The target is the plasmid stabilization protein from Halomonadaceae.

Target sequence: MKVTIEETADASLETCENFLLDKLGLPLDRVEAISLNLIATTVERLSTQPHTYPVCRLALELGIGHYRELLIDGYRIVYRLWPEQEQVSVYLFAHQRQDFKQLLFEYQLMY

Starting binder sequence: GLEGLTAAELIARLRSLKEADSGLSPAEKQANIKEALRTSRVLARKVLNAPESEVEAVKRKIGAGPSPMAVLFVAIFSREYKKAKRRQAAAQ

Folding the sequences together gives this model.
Amino acid sequence: MKVTIEETADASLETCENFLLDKLGLPLDRVEAISLNLIATTVERLSTQPHTYPVCRLALELGIGHYRELLIDGYRIVYRLWPEQEQVSVYLFAHQRQDFKQLLFEYQLMY
Amino acid sequence: GLEGLTAAELIARLRSLKEADSGLSPAEKQANIKEALRTSRVLARKVLNAPESEVEAVKRKIGAGPSPMAVLFVAIFSREYKKAKRRQAAAQ
């Protein structure tokens, strides 16, 4: 299944990187390694096993049932399946300490 | 070094790294991705002032072909290009 990194996912990963730099004080080279690992692991897992991860529970509690979540080392990756297009759309990368509802609003993912 | 390569040669290098990915051990994949990062930084600088259509063509060339990992290598370049553009803007 083809994986697409949507603009919202790219933007949220940048926000996540800034959170790691500014709030957690991680060095730049470590933040870059984390970002690359998140993208690489997400693409690898979702290109091979996109159906195995659960519905995003936090989104479901807000009334949104079509998002799934992949958890990697304290990060939440939100994606959606598009079976008719044989496509997986990745919409959000977030550190679990970030405010998830705020991120969904910020990136217009409340649908 | 990489700085002496043309944009076309750098694109070819990224495509080679992409096509090699499926046959690599985990350690080799990590090294491959780091090399893709280095190559993408140089390429981003070489196309920094190019028209948007040229940059989009670079992304299409990097991503062309059947590899399921194409989106990773396009993302590595695209993100380095955005970072280079922000540094250019901040330097004024």

All structures and binding outcomes here are computed predictions that only experiments could confirm.

## Trial 1: Positions 76 and 86

With I to V at position 76 and R to H at position 86, both in binder helix 4, the predicted association seemed to deteriorate. The shorter valine only grazed target L36, against which isoleucine had rested, and histidine lost arginine's salt bridge to target E14. The starting design remained the parent sequence.

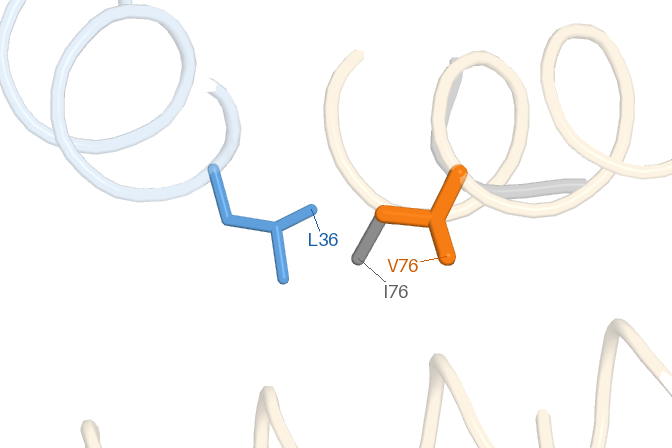
I to V at position 76 beside target L36, with the old side chain gray, the new one orange and the target's residues blue. Throughout, dashed lines are the polar contacts of just the one model drawn; the text counts only contacts that most of the models share.

## Trial 2: Positions 69, 79 and 82

Here M to Y at position 69, R to N at position 79 and K to Y at position 82 lowered predicted binding. Along helix 4, Y69 let go of target V43 and E44, N79 traded target D10, L13 and E17 for I39, and Y82 lost the salt bridge to target D10. A new bridge from binder K83 to target E17 apparently could not compensate.

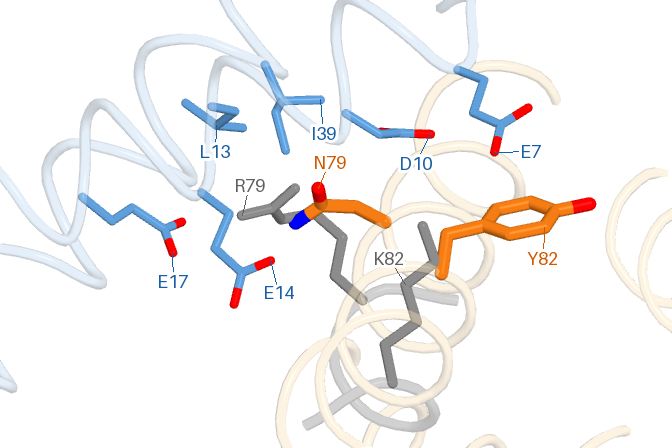
R to N at position 79 and K to Y at position 82, with target D10, E17 and I39.

## Trial 3: Position 21

Versus the parent sequence, the variant with D to F at position 21 was predicted to be the stronger binder. Aspartate in helix 1 had made no lasting contact, whereas phenylalanine lay against target E44, although binder I76 slipped off target L36. The ring probably covered the glutamate's aliphatic stem while removing a like charge. The mutation was carried forward.

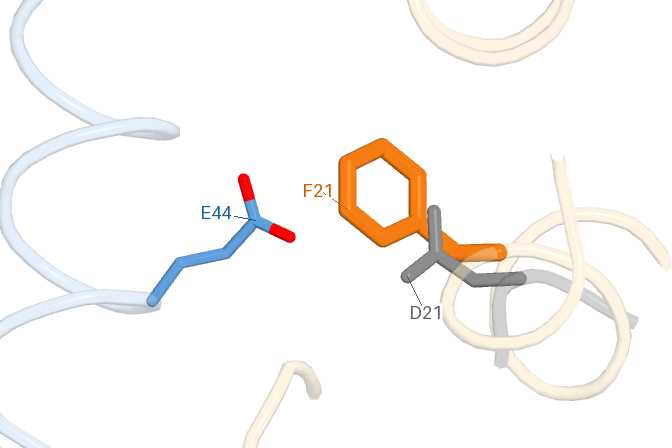
D to F at position 21, with target E44.

## Trial 4: Positions 33, 41 and 72

Given I to L at position 33, R to H at position 41 and L to F at position 72, the binder was expected to bind far worse. In helix 2, L33 only brushed target L36 and A40, and H41 lost the salt bridge to target E32. F72 spread from target I39 and A40 onto L36 and V43, but binder V71 moved from target I5 to V3, suggesting that the ring nudged helix 4.

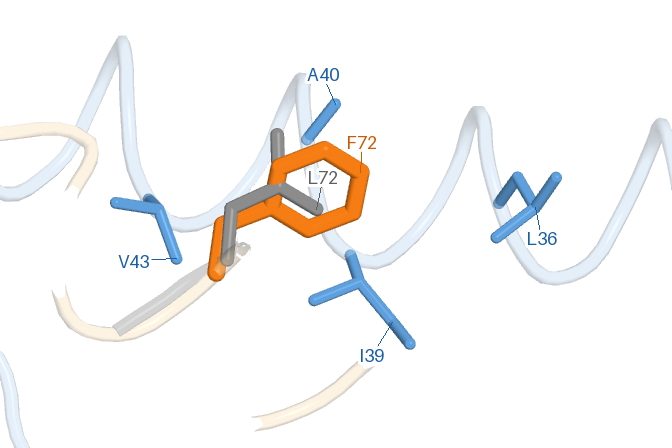
L to F at position 72, with target L36, I39, A40 and V43.

## Trial 5: Positions 68 and 83

Taking on P to I at position 68 and K to R at position 83 brought a predicted loss of binding. Binder I68 settled against target S47, and R83 bridged to target E17 as well as E32, but binder F21 left target E44. The loop proline may have helped to position helix 4.

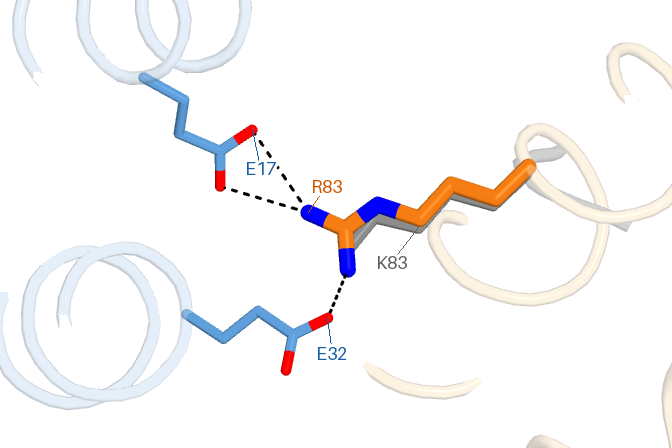
K to R at position 83, with target E17 and E32.

## Trial 6: Position 33

Carrying I to W at position 33, the modelled complex appeared less stable than that of the parent sequence. Tryptophan met target L36 as isoleucine had, and binder I76 regained that residue, but binder F21 lost target E44. The bulky indole may have altered how the neighbouring helices sat.

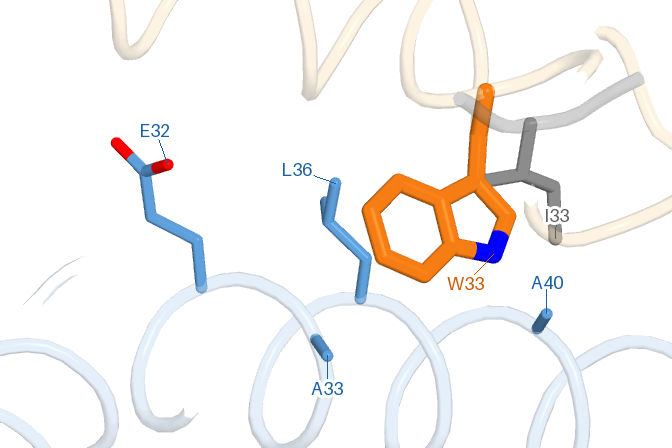
I to W at position 33, with target E32, A33, L36 and A40.

## Trial 7: Positions 21, 72 and 86

With F to Q at position 21, L to S at position 72 and R to N at position 86, the computed association seemed to weaken. Binder Q21 and N86 released target E44 and E14, respectively. Serine, small and polar, only skimmed the hydrophobic patch around target I39 and A40 that leucine had covered. Any of these losses could have contributed.

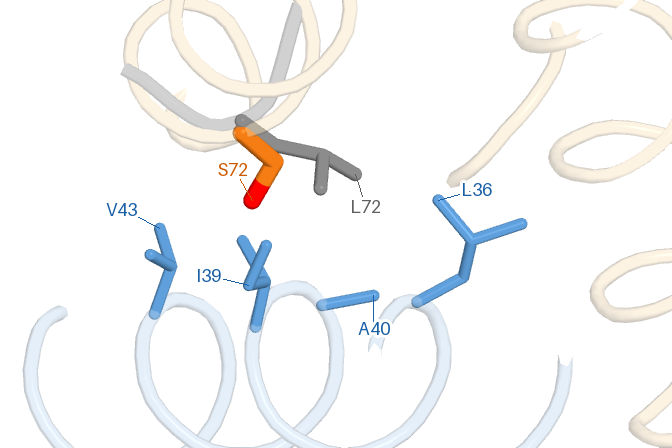
L to S at position 72, with target L36, I39, A40 and V43.

## Trial 8: Positions 72 and 79

Here L to N at position 72 and R to T at position 79 sharply lowered predicted binding. The variant could not be placed reliably on the target, so its contacts are unknown. Asparagine plausibly suited target I39 and A40 poorly, and threonine had no charge to offer target D10 and E17.

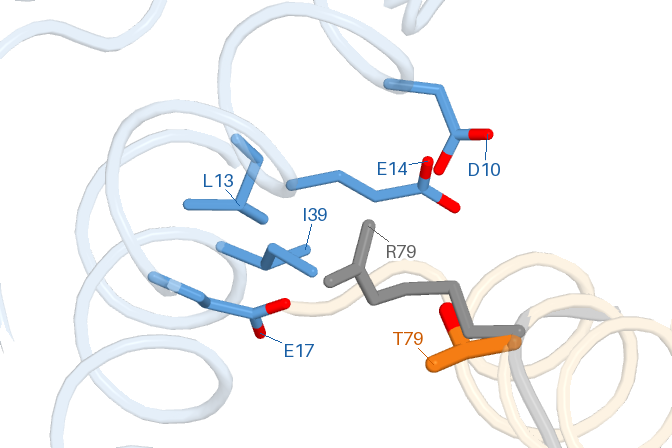
R to T at position 79, overlaid on the parent sequence's pose, with target D10, L13 and E17.

## Trial 9: Positions 21, 71 and 72

Against the parent sequence, the variant with F to H at position 21, V to Y at position 71 and L to F at position 72 was predicted to be much the weaker binder. H21 lost target E44, and Y71 swung from target I5 and V43 to K2 and V3. F72 again touched more of the target helix, but adjacent aromatic rings may have been too bulky there.

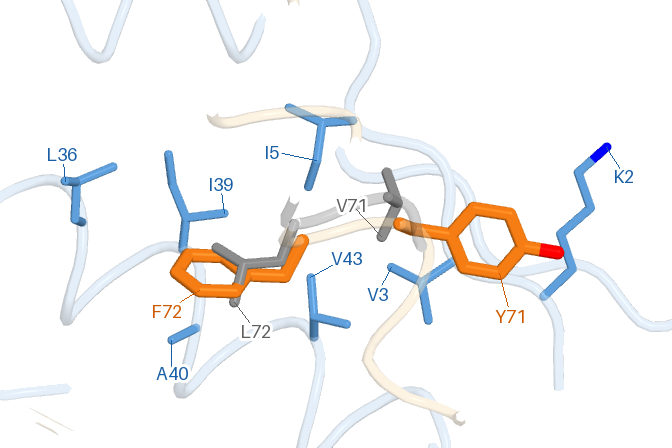
V to Y at position 71 and L to F at position 72, with target K2, V3, I39 and V43.

## Trial 10: Positions 71, 72 and 79

Given V to M at position 71, L to K at position 72 and R to K at position 79, the binder was expected to bind far worse. No dependable binding geometry emerged. Lysine facing nonpolar target I39 and A40 is a natural suspect, since burying a charge is costly, but that mutation was not tested alone.

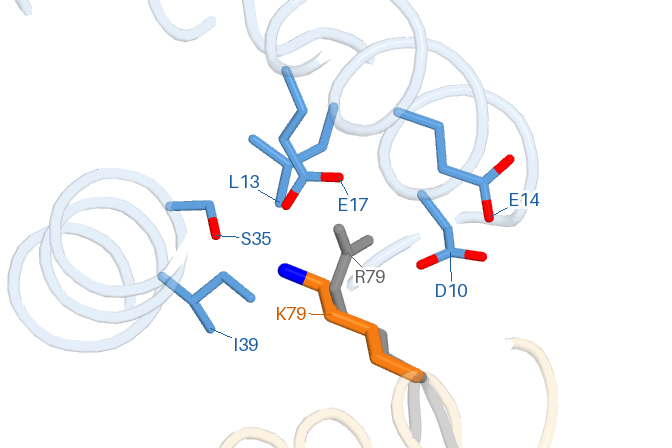
R to K at position 79, overlaid on the parent sequence's pose, with target D10, L13 and E17.

## Trial 11: Positions 71 and 82

Taking on V to P at position 71 and K to R at position 82 brought a predicted improvement in binding. Proline, often tolerated in a helix's first turn, kept target V43 and exchanged target I5 for V3. Arginine preserved lysine's salt bridges to target D10 and E14, and binder I76 returned to target L36. These small rearrangements do not reveal which mutation helped. Both entered the parent sequence.

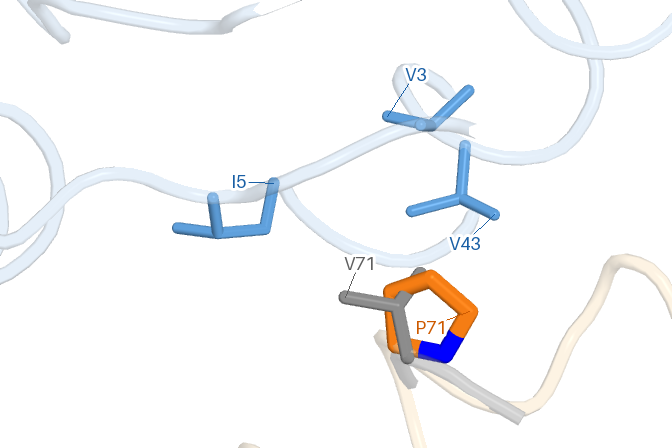
V to P at position 71, with target V3, I5 and V43.

## Trial 12: Positions 21, 37 and 79

Carrying F to R at position 21, L to H at position 37 and R to K at position 79, the modelled complex appeared less stable. R21 formed a salt bridge with target E44, while K79 kept target E17 but left D10 and L13 for S35 and L36. Binder helix 2 loosened, with H37 only grazing target L36, I33 losing it and R41 releasing target E32.

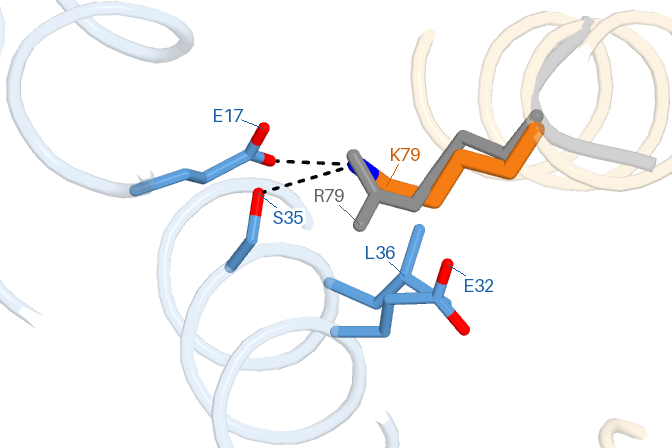
R to K at position 79, the old binder overlaid on the new pose, with target E17, E32, S35 and L36.

## Trial 13: Position 18

With K to F at position 18, the predicted association deteriorated markedly. Neither side chain at this helix 1 position held a lasting target contact. Elsewhere, binder A75 gained target I39, while F21 lost target E44 and R82 lost target E14. The effect was presumably indirect, and the contacts do not explain its size.

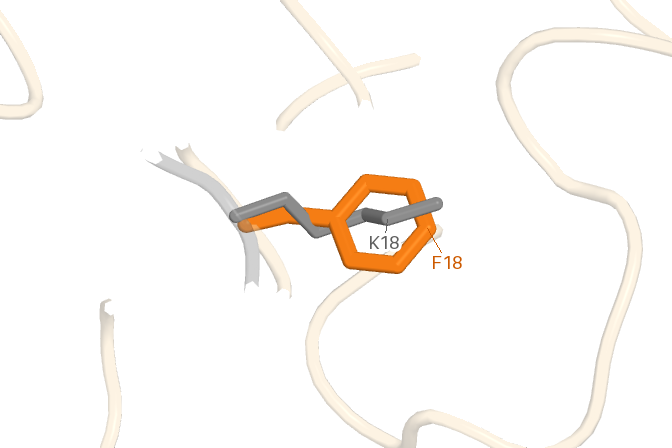
K to F at position 18, with no target residue near enough to draw.

## Trial 14: Positions 72, 82 and 86

Here L to P at position 72, R to M at position 82 and R to E at position 86 greatly lowered predicted binding. The two arginines' salt bridges to the acidic patch at target D10 and E14 vanished, and the binder shifted. P72 touched target A40 and V43, but binder M69 and P71 lost V43. Consecutive prolines may also have distorted helix 4.

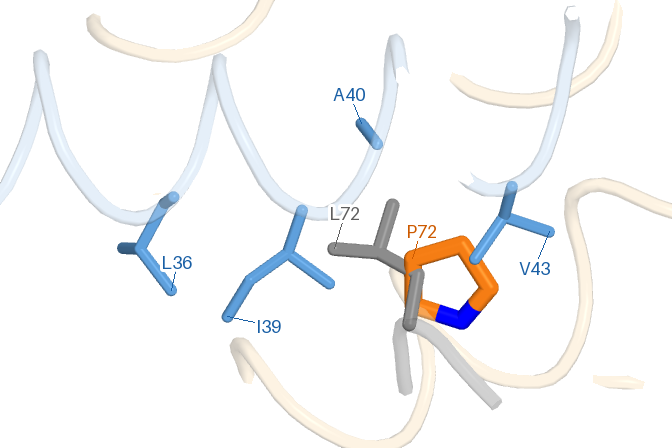
L to P at position 72, with target L36, I39, A40 and V43.

## Trial 15: Positions 33, 71 and 72

Versus the parent sequence, the variant with I to L at position 33, P to V at position 71 and L to V at position 72 was predicted to be the stronger binder. L33 reached target A40 as well as L36, V71 returned to target I5, and V72 added target V43 to I39 and A40. Binder K83 switched from target E32 to E17. The compact V72 perhaps let the helices settle closer, which could explain why L33 engaged here but hardly did alongside F72. All three mutations were kept.

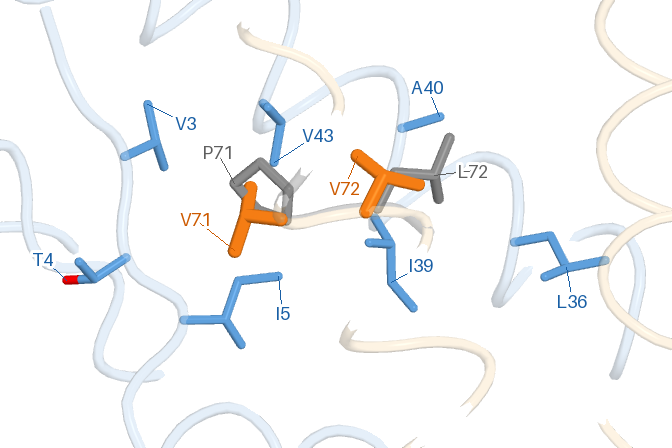
P to V at position 71 and L to V at position 72, with target I5, I39, A40 and V43.

## Trial 16: Positions 33, 83 and 86

Given L to P at position 33, K to R at position 83 and R to K at position 86, the binder was expected to bind much worse. R83 and K86 kept the bridges to target E17 and E14, but P33 lost target A40, the binder shifted, and its F21 and K29 left target E44. Proline plausibly disrupted helix 2.

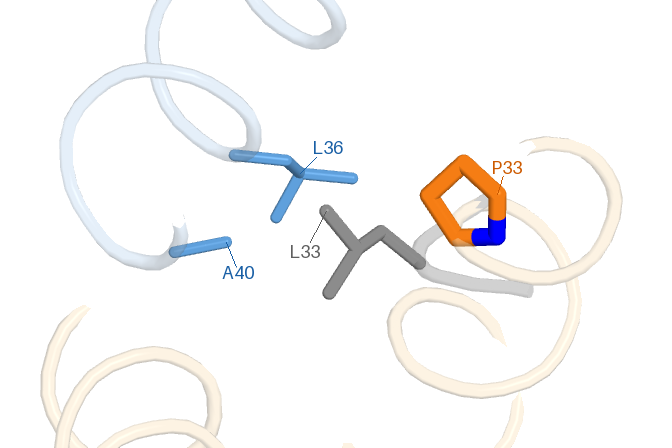
L to P at position 33, with target L36 and A40.

## Trial 17: Positions 68 and 76

Taking on P to N at position 68 and I to K at position 76 brought a large predicted loss of binding. The binder found no trustworthy placement. Lysine would put a charge where isoleucine had met target L36, and asparagine may have slackened the loop before helix 4.

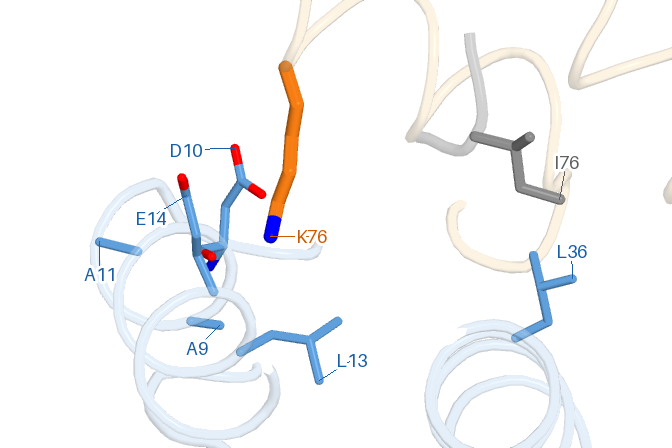
I to K at position 76, overlaid on the parent sequence's pose, with target L13 and L36.

## What the target wants

The best design came from trial 15 and was predicted to bind far better than the start, from which it differed by F21, L33, V72 and R82.

Final binder sequence: GLEGLTAAELIARLRSLKEAFSGLSPAEKQANLKEALRTSRVLARKVLNAPESEVEAVKRKIGAGPSPMAVVFVAIFSREYRKAKRRQAAAQ

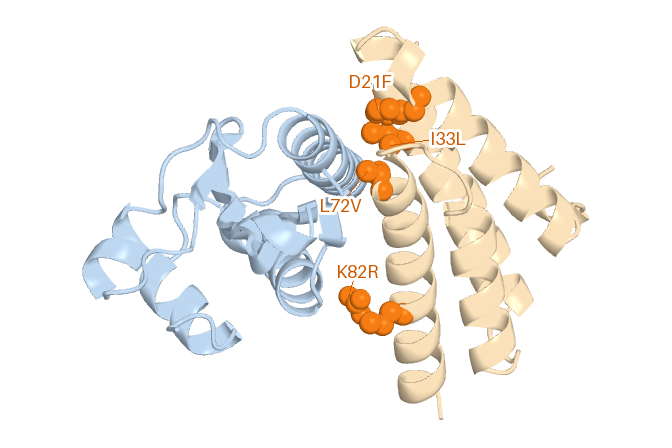
The final complex, with the target pale blue, the binder pale orange and side chains that differ from the start as orange spheres.

The predictions favor modestly sized nonpolar side chains over target I5, L36, I39, A40 and V43, supplied by binder L33, L37, M69, V71, V72 and I76. Around this core they favor positive charge, with binder R79, R82, K83 and R86 facing target D10, E14 and E17, binder R41 facing E32, and binder K29 facing E44. Phenylalanine at binder position 21, also against target E44, gave the only gain traceable to a single mutation.

The predictions disfavor tryptophan at binder position 33 and phenylalanine at 18. Less certainly, because the mutations came in groups, they disfavor aromatic rings at 69, 71 or 72, polar or charged residues in the core, proline at 33 or 72, replacing P68 or R79, and removing the positive charges that face the target's acidic rim.